Mutating a minibinder against a MoaD/ThiS family protein

The target was a MoaD/ThiS family protein from Methanocella.

Target sequence: MAVCVDIVGYARSLFDRPRYSFEARRGFTLKGLMEELSKLARPDFRKRIYDAATGKMNEHIAVFINSREARSLRGLDTELKDGDVVTILPPMAGG

Starting binder sequence: MSKEEIEELKKKRSILDPIILAALRLLVAIESNPNSDPKVKRGLSEFTQGLQGLIRSDAATVREILRKIN

All structures and effects on binding described here were predicted by computation, and none was measured.

The first step put aspartate in place of Arg13 in the binder's first helix. The starting design had no reliable placement on the target, so its residues had no assignable contacts. The variant ranked lower. It too lacked a settled position, leaving the drop unexplained.

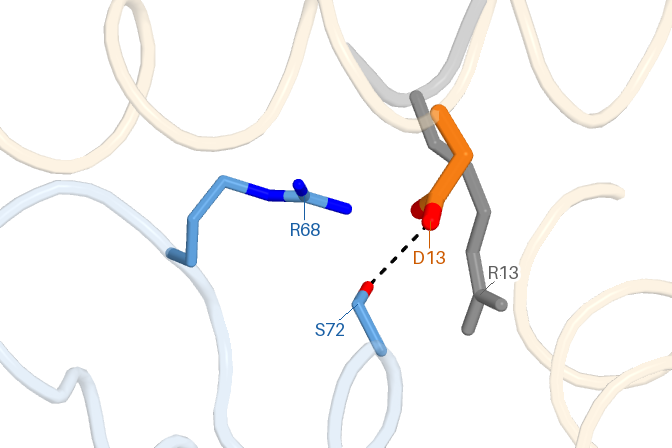
Aspartate (orange) in place of Arg13 (gray) near target Arg68 and Ser72 (blue), with the old binder overlaid on the new pose. These views use one predicted model apiece and draw its polar contacts as dashes; a bond that most other predictions lack is treated as absent in the text.

The second step, again from the start, put glutamine in place of Glu46, histidine in place of Gln49 and leucine in place of Ile55, all in the second helix. Predicted affinity hardly changed, and the binder's placement remained uncertain.

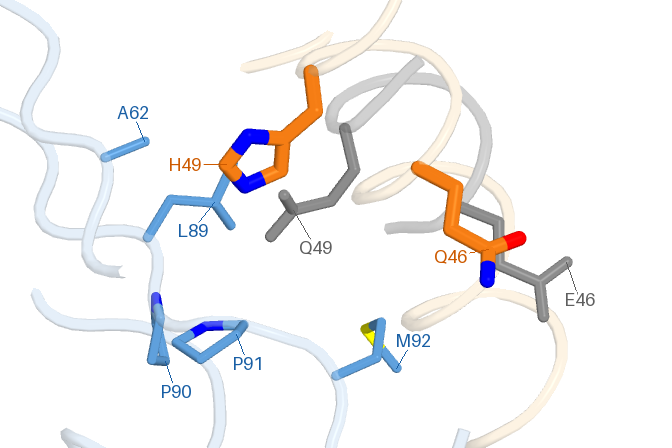
Histidine in place of Gln49 and glutamine in place of Glu46, with target Ala62, Leu89 and Met92.

Next came phenylalanine in place of Gln49 alone. This ranked about level with the start. The ring lay against target Ala62 and Leu89, but that nonpolar contact was apparently not enough to matter.

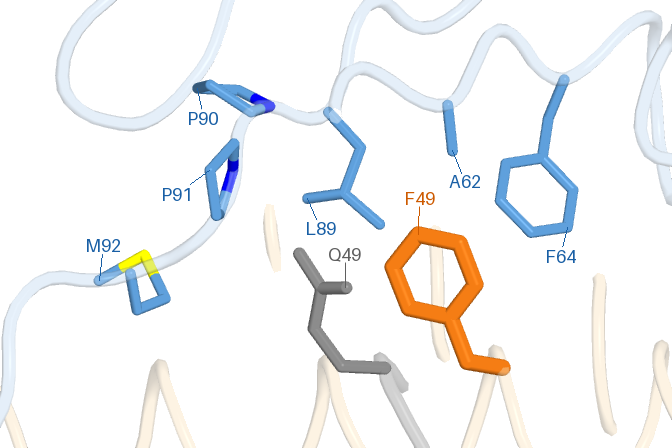
Phenylalanine in place of Gln49, with target Ala62, Phe64 and Leu89.

The fourth step paired glutamine in place of Ser32, in the first helix, with valine in place of Glu46. Predicted binding stayed much the same. Neither new side chain met the target consistently.

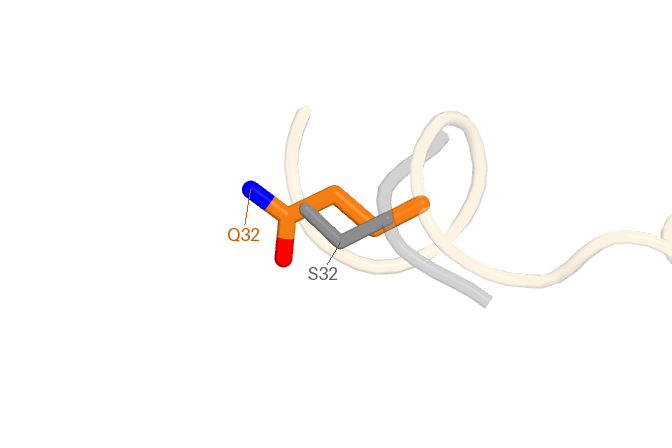
Glutamine in place of Ser32, with no target residue near enough to draw.

With tryptophan in place of Glu46, the fifth step left the design about as likely to bind as the start, by the model. The large ring reached target Met92, to no evident benefit.

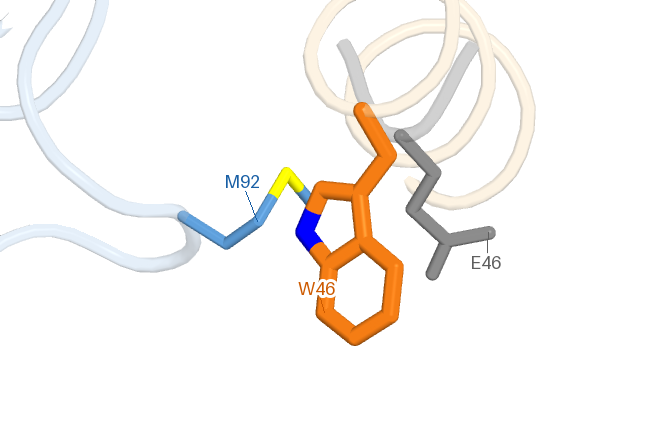
Tryptophan in place of Glu46, with target Met92.

Further along the second helix, the sixth step put glycine in place of Arg56 and asparagine in place of Ala59. Predicted binding was weaker. No dependable pose emerged; both new residues favor helices less than those they replaced, which may have contributed.

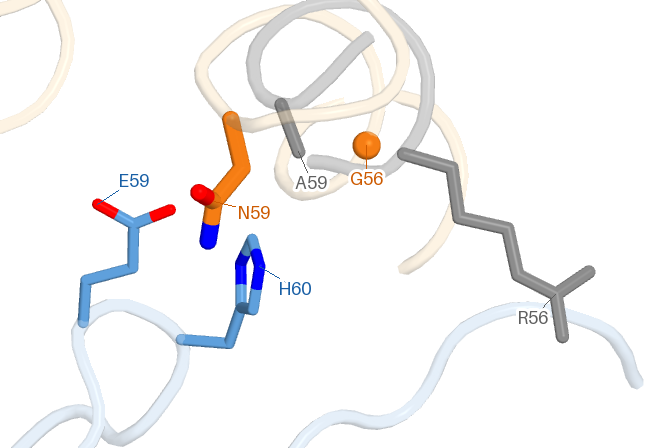
Glycine in place of Arg56 and asparagine in place of Ala59 near target Glu59 and His60, with the old binder overlaid on the new pose.

The seventh step tried leucine in place of Glu46. The ranking was essentially unchanged, and the leucine found no lasting partner. Since designs with glutamine, valine and tryptophan here had fared alike, the position seemed to matter little.

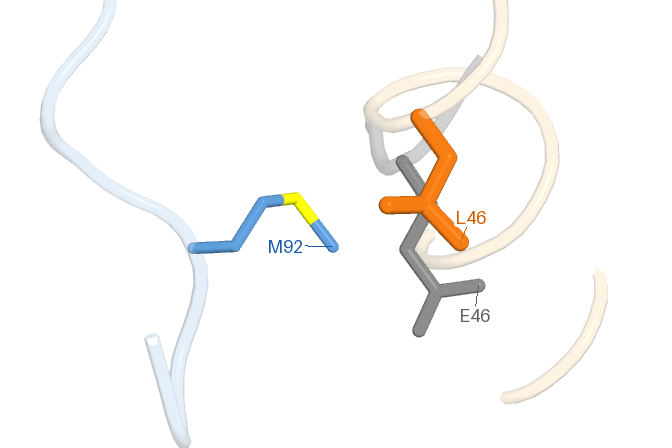
Leucine in place of Glu46, with target Met92.

The eighth step combined asparagine in place of Lys12 in the first helix, proline in place of Ser36 in the loop, and phenylalanine in place of Ser45 in the second helix. Predicted affinity held roughly steady, and the binder still had no well-defined site.

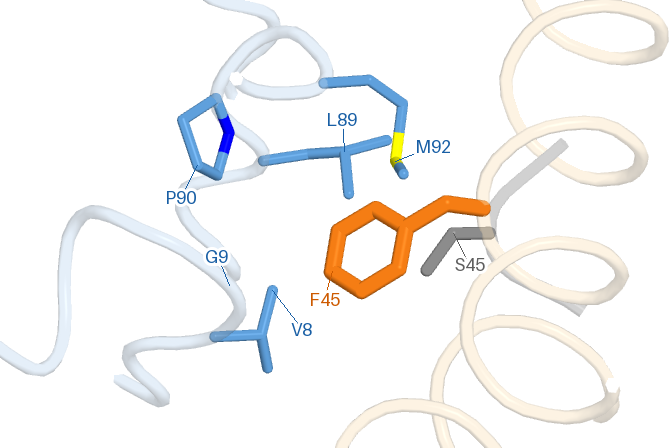
Phenylalanine in place of Ser45, with target Val8, Gly9, Leu89, Pro90 and Met92.

Leucine in place of Thr48, in the second helix, was the ninth step. It ranked about the same as the start. The added nonpolar surface did not settle the pose.

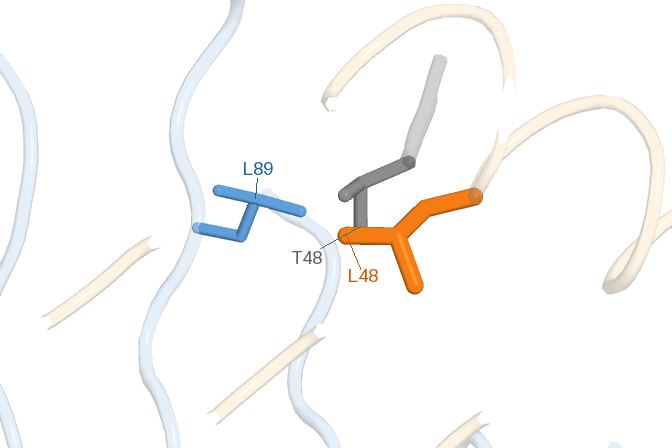
Leucine in place of Thr48, with target Leu89.

The tenth step put tyrosine in place of Arg56. By the model, this variant was less likely to bind, so the start remained the best design so far. There were no trustworthy contacts to explain why.

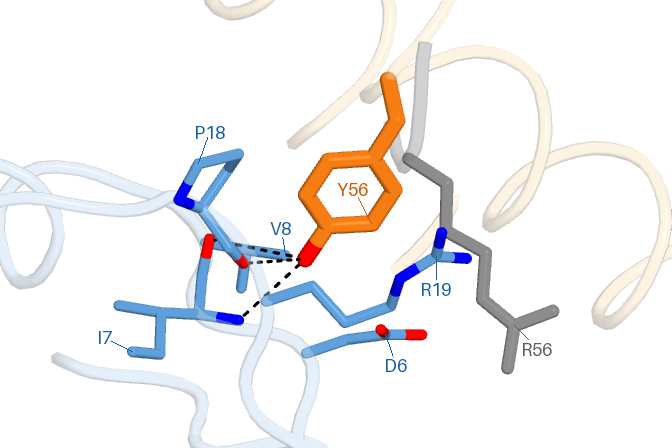
Tyrosine in place of Arg56 near target Asp6, Val8, Pro18 and Arg19, with the old binder overlaid on the new pose.

The eleventh step put tyrosine in place of Ser45. Predicted affinity increased, and this became the best design so far. The binder now had a defined pose, with the ring resting against target Gly9, Leu89, Pro90 and Met92 and a hydrogen bond to the backbone of target Pro90. Tyrosine plausibly suited this patch by covering nonpolar surface while offering a hydroxyl to exposed backbone. Phenylalanine had brought no gain here, but it came with two other mutations, so that comparison did not isolate the hydroxyl.

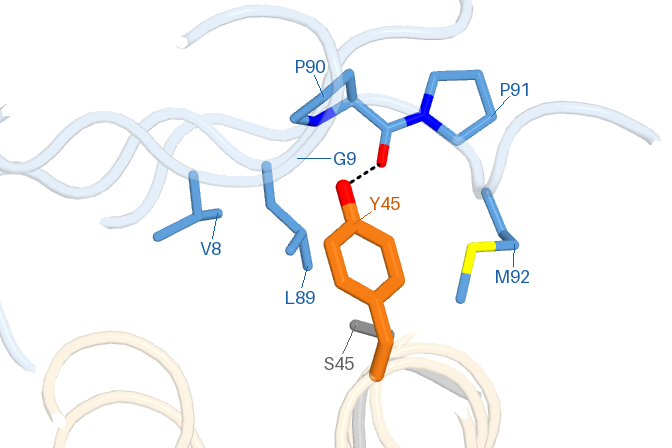
Tyrosine in place of Ser45, with target Gly9, Leu89, Pro90 and Met92.

Working from the Tyr45 design, the twelfth step put methionine in place of Arg13, phenylalanine in place of Asp17 and leucine in place of Arg42. In the first helix, Arg13 had sat near the similarly charged target Arg68, and Asp17 had grazed target Ser67 and Arg68. In the second, Arg42 had leaned on target Met92. The variant ranked far lower and was dropped. The defined pose disappeared. Losing the Arg42 contact or bringing nonpolar groups to a polar loop could have been responsible, but no single mutation could be blamed.

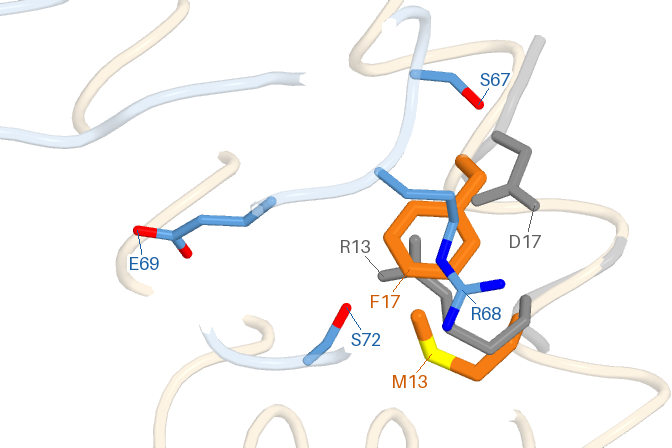
Phenylalanine in place of Asp17 and methionine in place of Arg13 near target Ser67, Arg68, Glu69 and Ser72, with the variant overlaid on the earlier pose.

The thirteenth step, also from the Tyr45 design, put arginine in place of Asp17 and phenylalanine in place of Val28, both in the first helix. Asp17 had only brushed target Ser67 and Arg68, while Val28 had contacted target Asp6. Predicted binding was much stronger, and both mutations were kept. Phe28 spread across target Asp6, Val8, Pro18 and Arg19 and made a backbone hydrogen bond to target Arg12. Arg17 lay against target Ser67 and Arg68, despite sharing the latter's charge. Elsewhere, binder Leu21 reached target Ser67, and binder Ser32 formed a hydrogen bond to target Arg12. The ring's broader coverage was a plausible source of the gain, although neither mutation was tested alone.

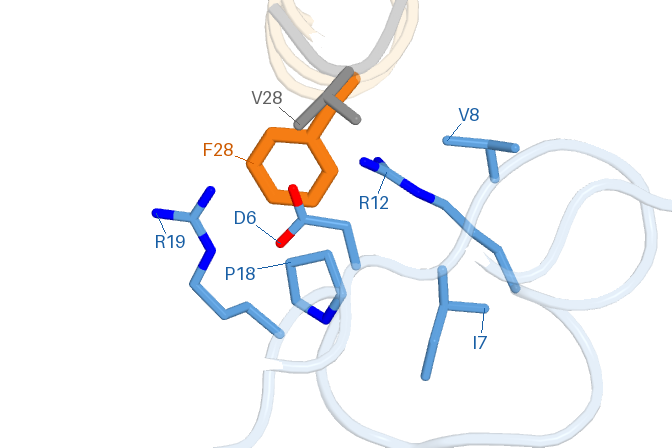
Phenylalanine in place of Val28, with target Asp6, Val8, Arg12, Pro18 and Arg19.

In the second helix, the fourteenth step put histidine in place of Arg56, serine in place of Asp58 and isoleucine in place of Thr61. Arg56 had formed a salt bridge with target Glu69 while pressing against the positive target Arg71; the other two had no regular partners. The design ranked higher, and all three mutations were carried forward. His56 touched target Arg71 and hydrogen-bonded to it, whereas Ser58 and Ile61 made no persistent contact. Binder Gln52 gained packing and a hydrogen bond with target Glu69, and binder Arg17 lost its contact with target Ser67. Relief of charge repulsion may have helped, but only in this setting, since glycine and tyrosine at position 56 had appeared in lower-ranking designs before any pose was established.

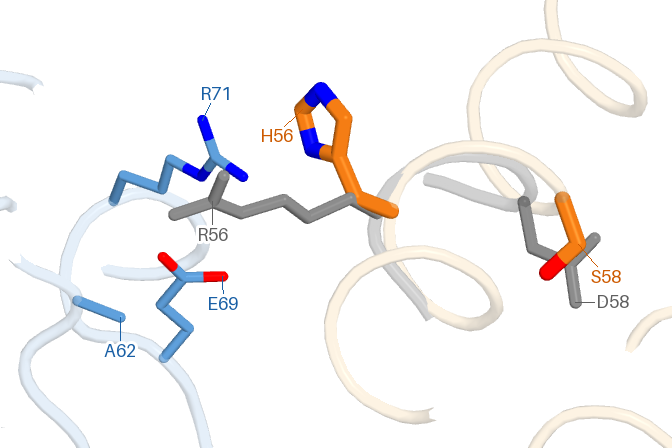
Histidine in place of Arg56 and serine in place of Asp58, with target Ala62, Glu69 and Arg71.

The fifteenth step put lysine in place of Arg25 in the first helix, with phenylalanine in place of Tyr45 and asparagine in place of Leu66 in the second. Of the old residues, only Tyr45 had engaged the target steadily, covering its Val8, Gly9, Leu89 and Met92 and bonding to its Pro90 backbone. Predicted affinity increased, making this the best design so far. The binder shifted, leaving Phe45, like Lys25, without a consistent partner, while Asn66 just reached target Ser72. Binder Gln52 now met target Leu89 and Met92, and binder Ile55 met target Phe64. Binder Phe28 and Ser32 lost their hydrogen bonds to target Arg12, and binder Arg42 left target Met92. The new packing may have outweighed these losses, though which mutation drove the shift was unclear.

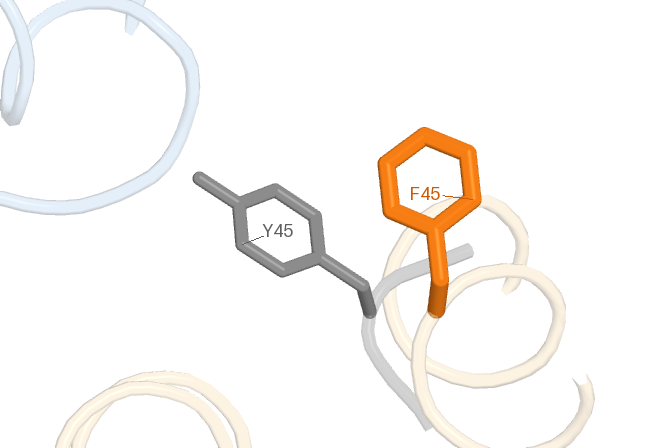
Phenylalanine in place of Tyr45, with the old binder overlaid on the new pose and no target residue near enough to draw.

The sixteenth step put tyrosine in place of Ser36, a loop residue with no stable target contact. The design was more likely to bind, by the model, and the mutation was kept. Tyr36 made no stable contact either, though binder Ser32 gained one with target Pro18 and binder Glu31 lost one with target Val8. These changes did not clearly explain the result, which may have been an indirect effect of the loop.

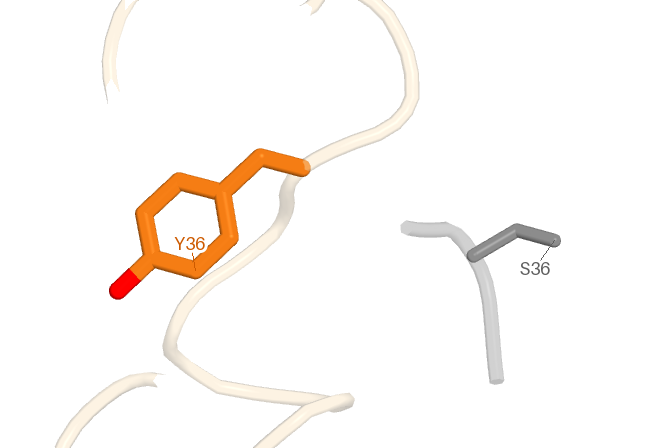
Tyrosine in place of Ser36, with the old binder overlaid on the new pose and no target residue near enough to draw.

That design was the best overall and ranked far higher than the start. It carried the new residues Arg17, Lys25, Phe28, Tyr36, Phe45, His56, Ser58, Ile61 and Asn66, and its interface was predicted with confidence.

Final binder sequence: MSKEEIEELKKKRSILRPIILAALKLLFAIESNPNYDPKVKRGLFEFTQGLQGLIHSSAAIVREINRKIN

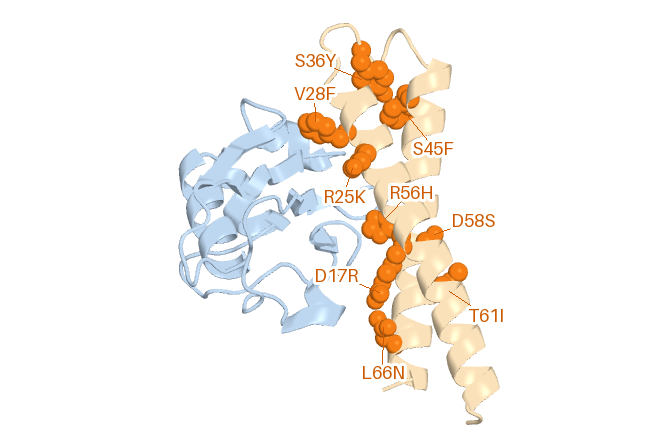
The final complex, with the target pale blue, the binder pale orange and side chains that differ from the start as orange spheres.

The predictions favored a binder that covered the target's exposed nonpolar strand residues with both helices. In the first helix, this meant an aromatic ring at position 28 over target Asp6, Val8, Pro18 and Arg19, and aliphatic side chains at 20, 24 and 27, which together covered target Phe64, Thr87 and Val8. In the second, nonpolar Ile55 and small Ala59 also met target Phe64, while Gln52 and His56, polar but large enough to pack, lay on target Leu89 and Met92. Tyrosine at 45 was favored on that patch in the earlier pose but was dispensable after the shift.

Around this core, the favored design mostly offered polar partners. Binder Glu31 and His56 hydrogen-bonded to the target backbone at Gly9 and Pro90, respectively, binder Arg63 formed a salt bridge with target Glu69, and binder Asn66 bonded to target Ser72. Binder Arg17 and Leu21 lined the target loop from Asn66 to Arg68.

The predictions disfavored aspartate at 13, tyrosine at 56, and glycine at 56 with asparagine at 59 in the starting design, and strongly disfavored making 13, 17 and 42 nonpolar together in the Tyr45 design. They gave no reward for simply adding nonpolar side chains at 46, 48 or 49 of the starting binder.